Designing a nanobody against chloroplast translation initiation factor IF-1

This site poses a problem of mixed chemistry. Its strands and loops set greasy side chains beside acidic and basic ones, so a binder must cover nonpolar surface without stranding charges or hydrogen-bonding groups away from water. The target is chloroplastic translation initiation factor IF-1 from Chlorophyceae, and the binder is a 126-residue nanobody. All structures and binding outcomes here are computed estimates, and none has been measured.

Target sequence: MNQLKKSFSPTEGKKDQNNLINDPQKNKQKKQKKLVDMEGLVTHNLSNGKFRLKLENGVEVIGHLSGKIRQNRIKIVVGDKVTVELSPYDLTKGRITYRHR

Starting nanobody: QVQLQESGGGLVQAGGSLRLSCAASGSIGSFWMMGWYRQAPGKEREFVAGIFSDGGTNYADSVKGRFTISRDNAKNTVYLQMNSLKPEDTAVYYCAVQNLVPVGGGSYRFRPIIYWGQGTQVTVSS

Predicted complex (target, then binder):
């Protein structure tokens, strides 16, 4: 029952009857995925930028360094407290996005 | 508000089985994870098993292959089937529900809030 999007204006000398129909698909936005931010403790260095983390809810996951952590050359060591970004669709892996001092 | 009621604990001999149940009520329509934690005397509470709203599961290494978590969506109830029980599994088992709440400046970033049950005792005798 939405708004009628009818263009019916009479055409006058300037053939503007074909004004572009504003298509709502033009604003088709990707549904943004939910991202779950948790704190975690680094318990093991697994090499190659991967770490075992114990999250604040007790779940253990494998974390990998985010591009920003790598770009800024932030060193992650066992015992560090980190922020981990998780997808609600794959909770076996997380992305380390911040190191707390 | 979320309320959780555990049941199914008890005394069992080593090698035996128990099935825990947790009925959840209240504001759980957007839960992220439902699961089980346990706390043995003198130890910290530890994660045991979780089932996510999409059906994915996660287990502590100490229980993999022996415990199975499942959920009855119609009843908002999660179960923990515990097989091949050992004396080391003796603990108070707590049901937990984690709901997502928005955080920060973005409307798509979330953090879990955890609600706890009162616990049910499981004792495994040798």
């Amino acid at each position: 029952m939405n708004q009628l999007k009818k263009s019916f204006s009479p055409t006058e000398g300037k053939k503007d009857q074909n004004n572009l129909i504003n298509d709502p698909q033009k604003n088709k936005q990707k549904k943004q995925k939910k991202l779950v931010d948790m704190e975690g403790l680094v318990t093991h260095n697994l090499s190659n930028g991967k770490f075992r983390l114990k999250l604040e809810n007790g779940v253990e996951v494998i974390g990998h360094l985010s591009g920003k952590i790598r770009q800024n050359r932030i060193k992650i060591v066992v015992g560090d407290k980190v922020t981990v970004e998780l997808s609600p669709y794959d909770l076996t892996k997380g992305r380390i996005t911040y190191r707390h001092r | 508000q979320v309320q959780l009621q555990e049941s199914g604990g008890g005394l069992v001999q080593a090698g035996g089985s128990l099935r825990l149940s947790c009925a959840a009520s209240g504001s759980i329509g957007s839960f992220w994870m439902m699961g089980w934690y346990r706390q043995a005397p003198g130890k910290e509470r530890e994660f045991v098993a979780g089932i996510f709203s999409d059906g994915g599961t996660n287990y502590a290494d100490s229980v993999k292959g022996r415990f199975t978590i499942s959920r009855d969506n119609a009843k908002n109830t999660v179960y923990l089937q515990m097989n091949s029980l050992k004396p080391e599994d003796t603990a108070v088992y707590y049901c937990a529900v984690q709901n997502l709440v928005p955080v920060g400046g973005g409307s798509y970033r979330f953090r879990p809030i955890i609600y706890w049950g009162q616990g049910t005792q499981v004792t495994v005798s040798s």

Numbering runs sequentially along each chain rather than following an antibody scheme. Every replacement is in the binder, whose three variable loops are CDR1, CDR2 and CDR3. Each variant is made from, and compared with, the working design, meaning the best so far.

1. In CDR3, Arg109 forms salt bridges with target Asp37 and Glu85 and rests on target Leu35. Phe110 lies against target Lys34 and makes backbone hydrogen bonds with target Leu35 and Asp37. Is Arg109Lys/Phe110Glu a tighter or a looser binder? Prediction: Far looser. No reliable binding arrangement emerges. Lysine may bridge the acids less well, and glutamate brings a negative charge near them, but the two effects cannot be separated.

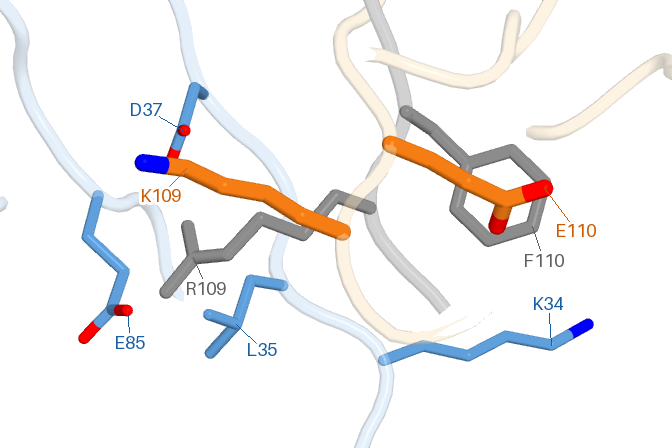
Arg109Lys/Phe110Glu with target Lys34, Leu35, Asp37 and Glu85; in close-ups, old side chains are gray, new ones orange and target residues blue. Dashes in these pictures mark polar contacts in a single prediction; the description keeps to bonds found in a majority of the models.

2. Trp32 in CDR1 covers target Val36, Met38, Pro88 and Leu91. Is binding stronger or weaker with Trp32Asp? Prediction: Much weaker. The variant cannot be placed on the target with confidence. A small, charged side chain is probably a poor substitute for a broad ring on this nonpolar patch.

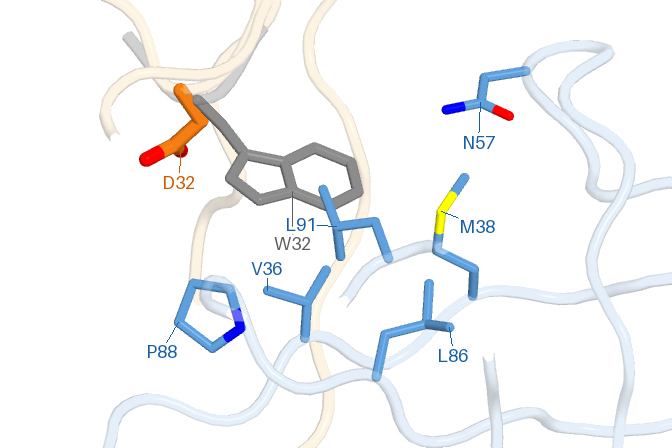
Trp32Asp laid onto the earlier pose, with target Val36, Met38, Pro88 and Leu91.

3. Pro112 in CDR3 sits against target Met38. Does Pro112Gly strengthen binding? Prediction: No, binding gets weaker. The binder shifts, and glycine only grazes target Phe8 and Asp37. Proline likely supplies both a nonpolar contact and a stiff backbone, and glycine offers neither.

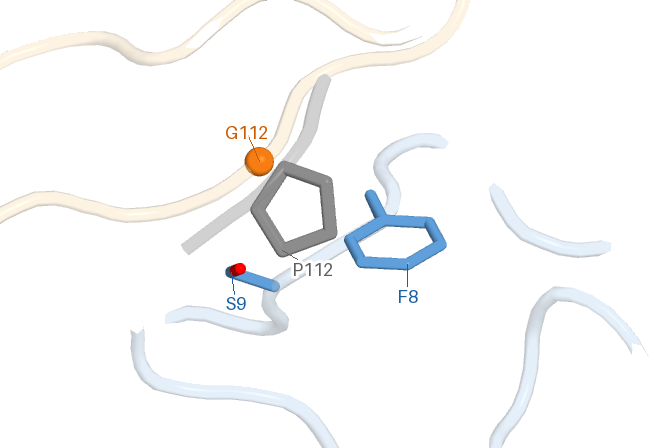
Pro112Gly with target Phe8 and Ser9, the old binder laid onto the new pose.

4. Phe110 rests its ring on target Lys34 while its backbone pairs with the target strand. Does Phe110Lys make a better or a worse binder? Prediction: A worse binder. The backbone hydrogen bonds to target Leu35 and Asp37 survive a shift in pose, but the Lys34 contact goes. The ring probably suits the hydrocarbon stem of that lysine better than another positive side chain does.

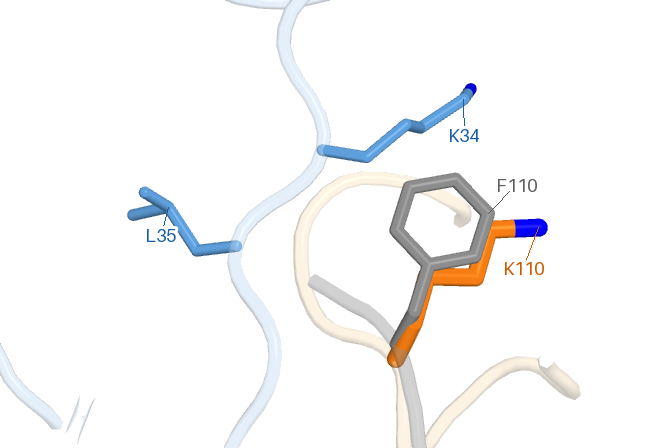
Phe110Lys with target Lys34 and Leu35, the old binder laid onto the new pose.

5. Phe52 in CDR2 touches target Leu91, and Leu100 in CDR3 touches target Val36. Could Phe52Lys/Leu100Ser cost the binder some of its grip? Prediction: Yes, the grip loosens greatly. The modelled complex is too uncertain to read contacts from. Both replacements put polar groups against nonpolar partners, and either or both could be responsible.

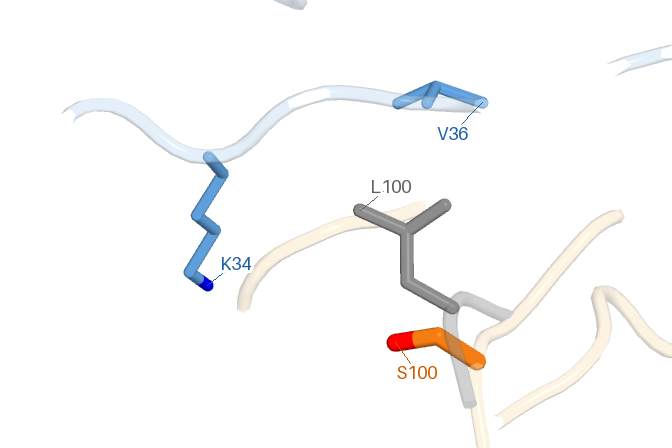
Leu100Ser laid onto the earlier pose, with target Lys34 and Val36.

6. Phe110 meets target Lys34 and the strand beside it, while Ile114, also in CDR3, just brushes target Asn57. Does Phe110Ile/Ile114His bind more tightly or more loosely? Prediction: More loosely. In a shifted pose, Ile110 lies on target Val36 and Met38 without the former backbone hydrogen bonds, and His114 finds no steady partner. Binder Asn58 and Tyr108 gain contacts, but Trp32 and Leu100 leave target Val36, and Arg109 loses its salt bridge to target Asp37. These losses seem to outweigh the gains, though neither replacement can be singled out.

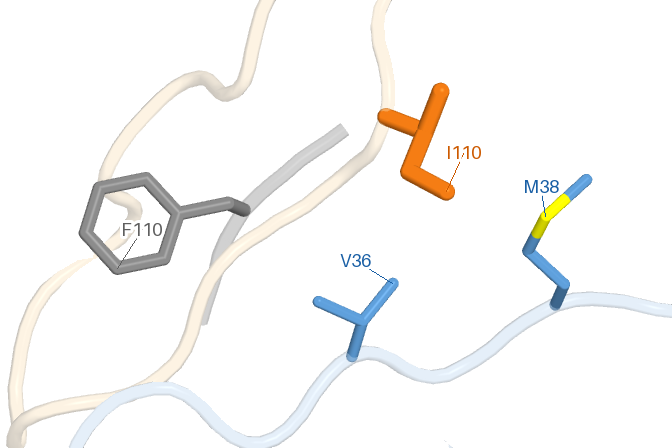
Phe110Ile with target Val36 and Met38, the old binder laid onto the new pose.

7. Tyr108 in CDR3 leans on target Gln32 and hydrogen-bonds, backbone to backbone, with target Leu35. Which word fits the binding of Tyr108Leu, stronger or weaker? Prediction: Neither; about equal. The pose moves, yet leucine keeps both interactions, suggesting that an aromatic ring is not essential here. The working design keeps tyrosine.

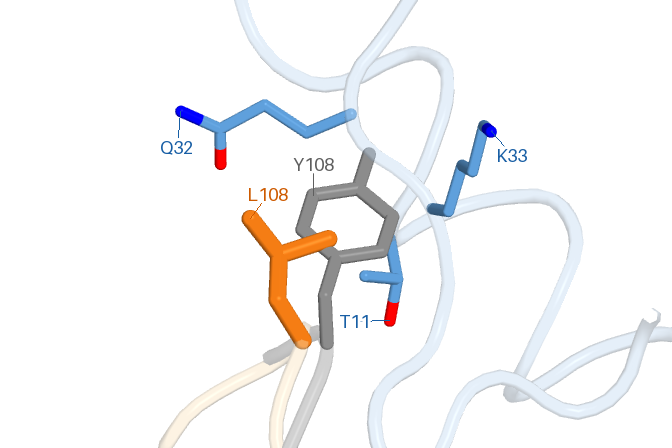
Tyr108Leu with target Thr11, Gln32 and Lys33, the old binder laid onto the new pose.

8. Trp32 spans the nonpolar patch of target Val36, Met38, Pro88 and Leu91. Does Trp32Gln strengthen binding? Prediction: No, binding weakens. The binder repositions, and glutamine makes only glancing contact with target Val36 and Leu91. Since a neutral replacement also falls short, lost nonpolar coverage probably matters here, with aspartate's charge an added burden.

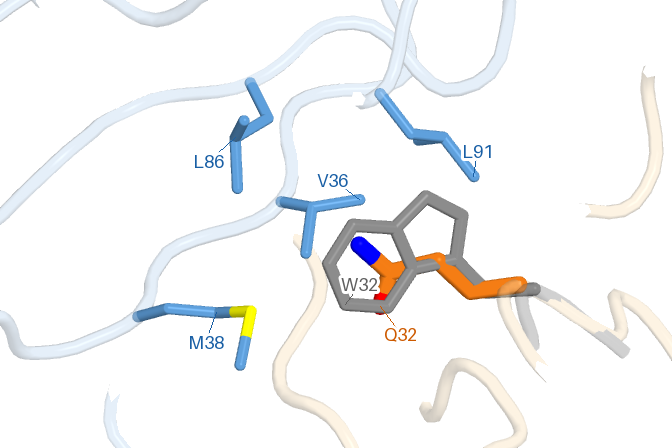
Trp32Gln with target Val36, Met38, Leu86 and Leu91, the old binder laid onto the new pose.

9. Leu100 makes a hydrophobic contact with target Val36. Is the Leu100Gln variant a better or a worse binder? Prediction: A far worse binder. No trustworthy pose is found. Glutamine is close to leucine in size, so the likely trouble is a polar amide against valine. This also makes Leu100Ser a plausible contributor to the result of variant 5.

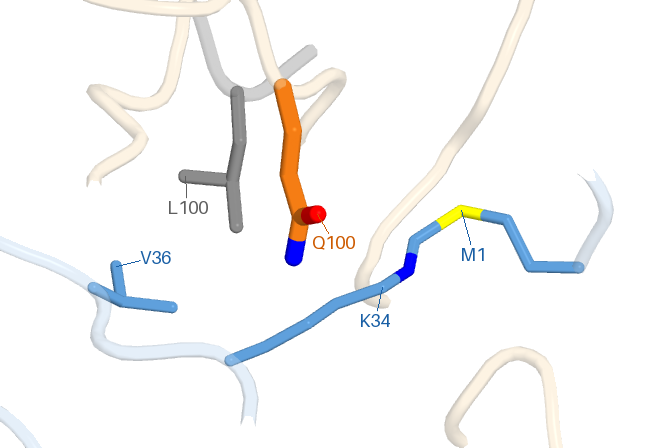
Leu100Gln with target Met1, Lys34 and Val36.

10. Binder Asn58 in CDR2 lightly touches target Val59, Glu60 and Leu91. Could Asn58Asp loosen the grip? Prediction: Yes, severely. The calculation settles on no convincing complex. The shape hardly changes, which points to charge: the new carboxylate would sit near target Glu60, already close to binder Asp61.

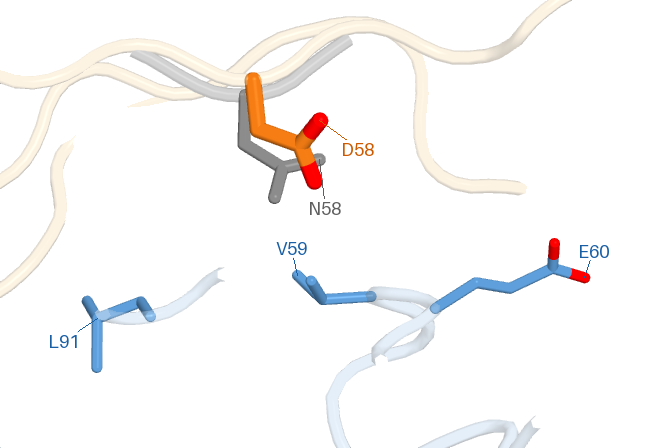
Asn58Asp laid onto the earlier pose, with target Val59, Glu60 and Leu91.

11. Asp54 in CDR2 skims target Tyr89. Relative to the working design, is Asp54Asn tighter or looser? Prediction: Tighter. Asn54 still only skims Tyr89, but the pose adjusts and binder Asn58 settles against target Val59. Removing a negative charge may ease the approach to a loop that carries target Asp90, although the local contacts do not establish this. The variant becomes the working design.

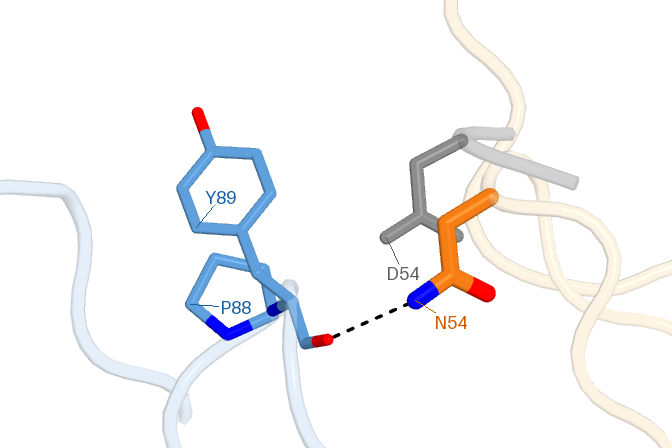
Asp54Asn with target Pro88 and Tyr89.

12. Pro112 has target Met38 as its partner. Is binding stronger or weaker with Pro112Val? Prediction: Weaker. The binder shifts, and valine loses Met38 and makes only faint contact with target Val36. Taken with the glycine variant, this suggests that proline's ring shape and backbone constraint matter more than nonpolar bulk alone.

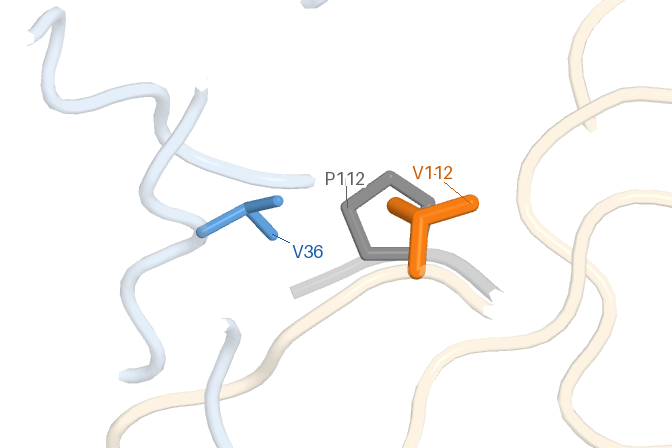
Pro112Val with target Val36, the old binder laid onto the new pose.

13. Binder Asn58 now rests on target Val59, and Tyr108 meets target Gln32 and the backbone of target Leu35. Does Asn58Gln/Tyr108Phe strengthen binding? Prediction: No, binding stays about the same. Gln58 keeps the Val59 contact, while Phe108 keeps the backbone bond but loses Gln32. A neutral amide seems acceptable at 58, in line with charge being aspartate's problem. Neither replacement is kept.

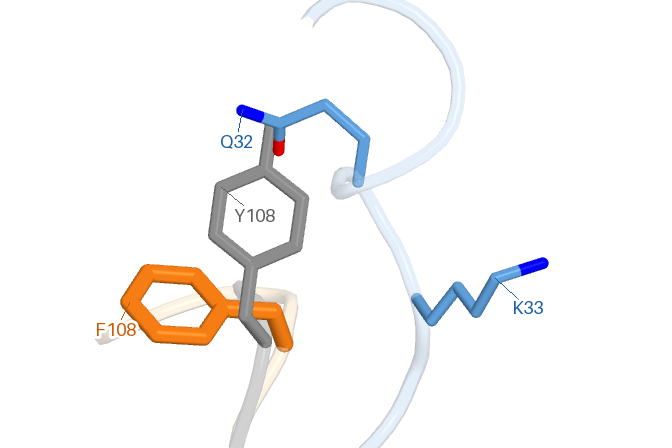
Tyr108Phe with target Gln32 and Lys33.

14. Tyr108Phe alone removes only the hydroxyl from the residue that touches target Gln32 and Leu35. Does it give a better or a worse binder? Prediction: Neither; it stays comparable. Phenylalanine retains both interactions. Elsewhere, binder Asn54 gains contact with target Tyr89 as binder Asn58 lets go of target Val59. The hydroxyl appears to add little, and the working design is unchanged.

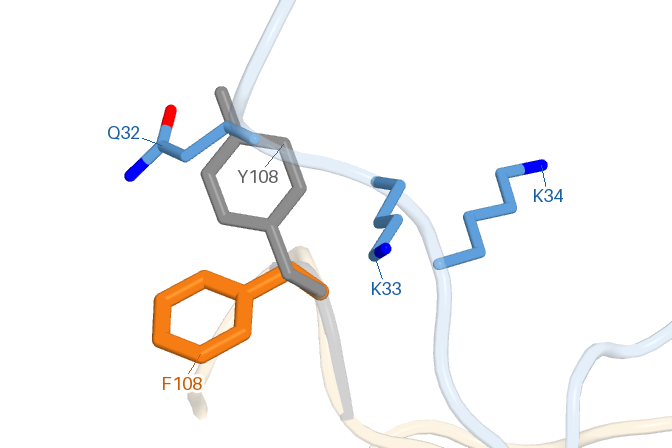
Tyr108Phe with target Gln32, Lys33 and Lys34.

15. Tyr108Val puts a short, branched side chain at the same position, beside target Gln32 and Leu35. Could it cost some grip? Prediction: Yes, the grip loosens. Valine keeps both the Gln32 contact and the backbone bond, so the contacts do not explain the drop. It may simply cover less surface than leucine, phenylalanine or tyrosine.

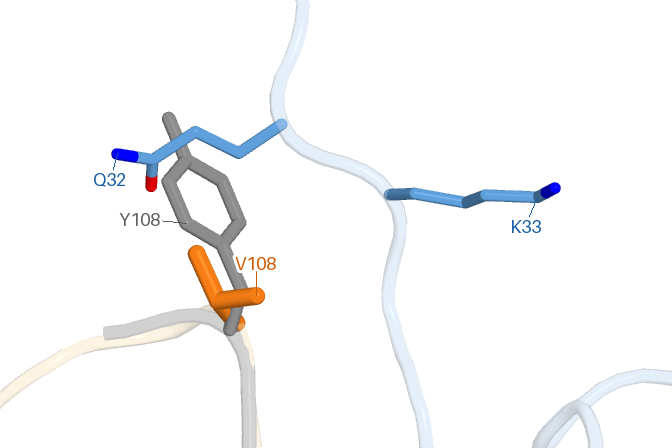
Tyr108Val with target Gln32 and Lys33.

16. In the working design, Phe52 lies against target Val59 and Leu91. Is Phe52Gly a tighter or a looser binder? Prediction: Far tighter. Glycine itself hardly reaches Leu91, but the binder reseats. Its Met33 now meets target Leu91, its Asn58 hydrogen-bonds to that residue's backbone, and its Ile114 presses against target Asn57. The phenyl ring was probably propping the surfaces apart, showing how a residue can make contacts while blocking better ones. This variant becomes the working design.

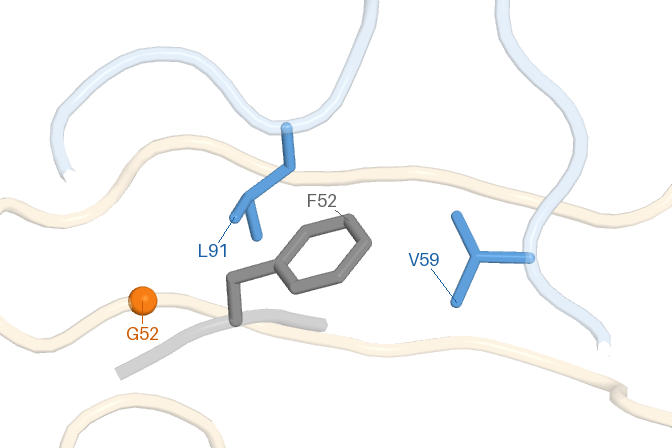
Phe52Gly with target Val59 and Leu91.

17. Tyr108 still meets target Gln32 and Leu35, and Ile114 now rests on target Asn57. Is binding stronger or weaker with Tyr108His/Ile114Pro? Prediction: Much weaker. No dependable pose results. Proline lacks a backbone NH and could distort the base of CDR3, while histidine is more polar than the residues tolerated at 108. Their shares of the loss are unknown.

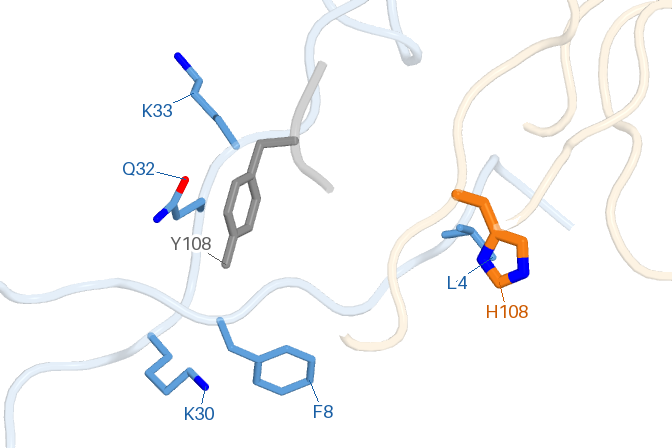
Tyr108His laid onto the earlier pose, with target residues including Lys30, Gln32 and Lys33.

18. Gly52 has only slight contact with target Leu91, and Val103 in CDR3 has no steady partner. Does Gly52Ile/Val103Tyr strengthen binding? Prediction: Yes, it strengthens binding. Ile52 nestles against target Tyr89 and Leu91, and Tyr103 both lies against and hydrogen-bonds to target Asp37, although Arg109 loses contact with target Leu35. Isoleucine may fill the space without the obstruction attributed to phenylalanine, but either replacement could account for the gain. Both enter the working design.

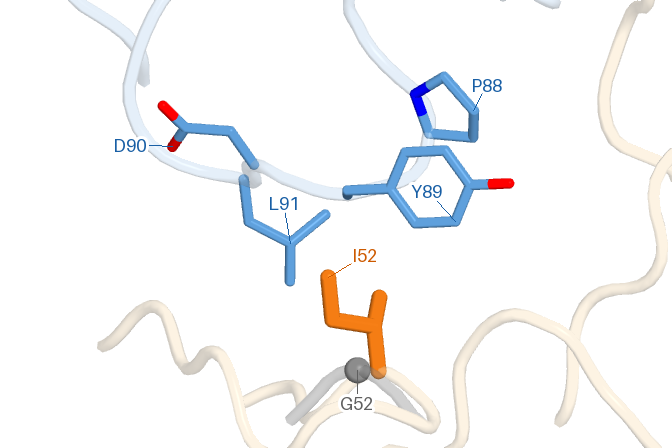
Gly52Ile with target Pro88, Tyr89, Asp90 and Leu91.

19. Binder Thr57 in CDR2 grazes target Leu91 and Thr92, while Tyr103 engages target Asp37. Does Thr57Tyr/Tyr103Ser make a better or a worse binder? Prediction: Neither; it stays comparable. Tyr57 touches the same residues just as lightly, and Ser103 loses the hydrogen bond and only brushes Asp37. The Tyr103 interaction may therefore be dispensable, unless Tyr57 compensates in a way the contacts do not show. Neither replacement is kept.

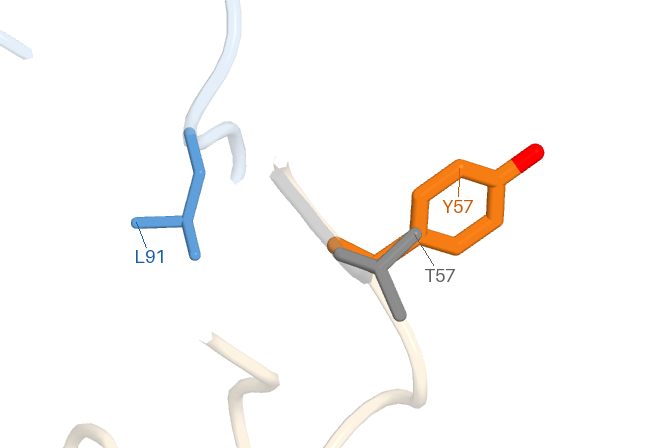
Thr57Tyr with target Leu91.

The best design overall is variant 18, which differs from the start by Phe52Ile/Asp54Asn/Val103Tyr. It is predicted to bind far better than the starting nanobody, and its interface is modelled with confidence.

Final nanobody: QVQLQESGGGLVQAGGSLRLSCAASGSIGSFWMMGWYRQAPGKEREFVAGIISNGGTNYADSVKGRFTISRDNAKNTVYLQMNSLKPEDTAVYYCAVQNLVPYGGGSYRFRPIIYWGQGTQVTVSS

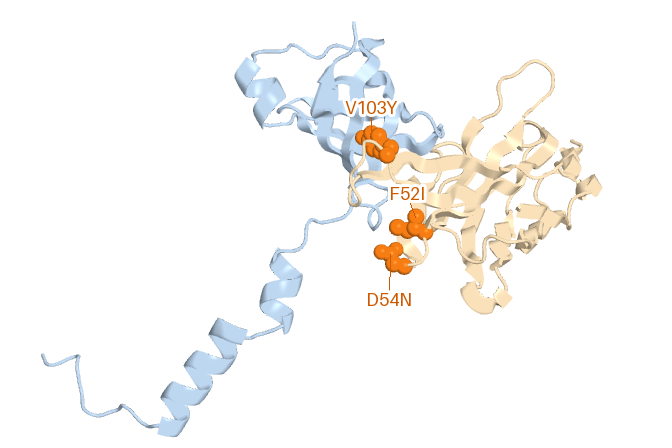
The whole final complex, with the target pale blue, the binder pale orange and side chains that differ from the start as orange spheres.

The predictions favor a binder that covers the target's nonpolar surface at Val36, Met38, Pro88 and Leu91. That calls for a large aromatic at binder position 32, a hydrophobic residue such as leucine at 100, and proline at 112. Polar replacements at 32 and 100 are disfavored, as are glycine and valine at 112.

Along the target strand from Leu35 to Asp37, the predictions favor backbone pairing through binder positions 108 and 110, with phenylalanine at 110 against target Lys34. Position 108 accepts tyrosine, phenylalanine or leucine, but valine does less well. Arg109 bridges target Asp37 and Glu85 and is worth retaining, though it is never varied alone. In the final model, binder Tyr37 and Gln98 also hydrogen-bond to target Asn57, Met33 and Phe47 cover target Val59, and Arg111 pairs with target Glu56; none of these is tested by replacement.

Facing target Val59, Glu60 and the loop from Tyr89 to Leu91, the predictions favor a close-fitting CDR2, with neutral amides at 54 and 58 and something smaller than phenylalanine at 52, either glycine or, alongside Tyr103, isoleucine. The main things to avoid are negative charge at 54 and 58, an oversized side chain at 52, and polar groups on the nonpolar patch.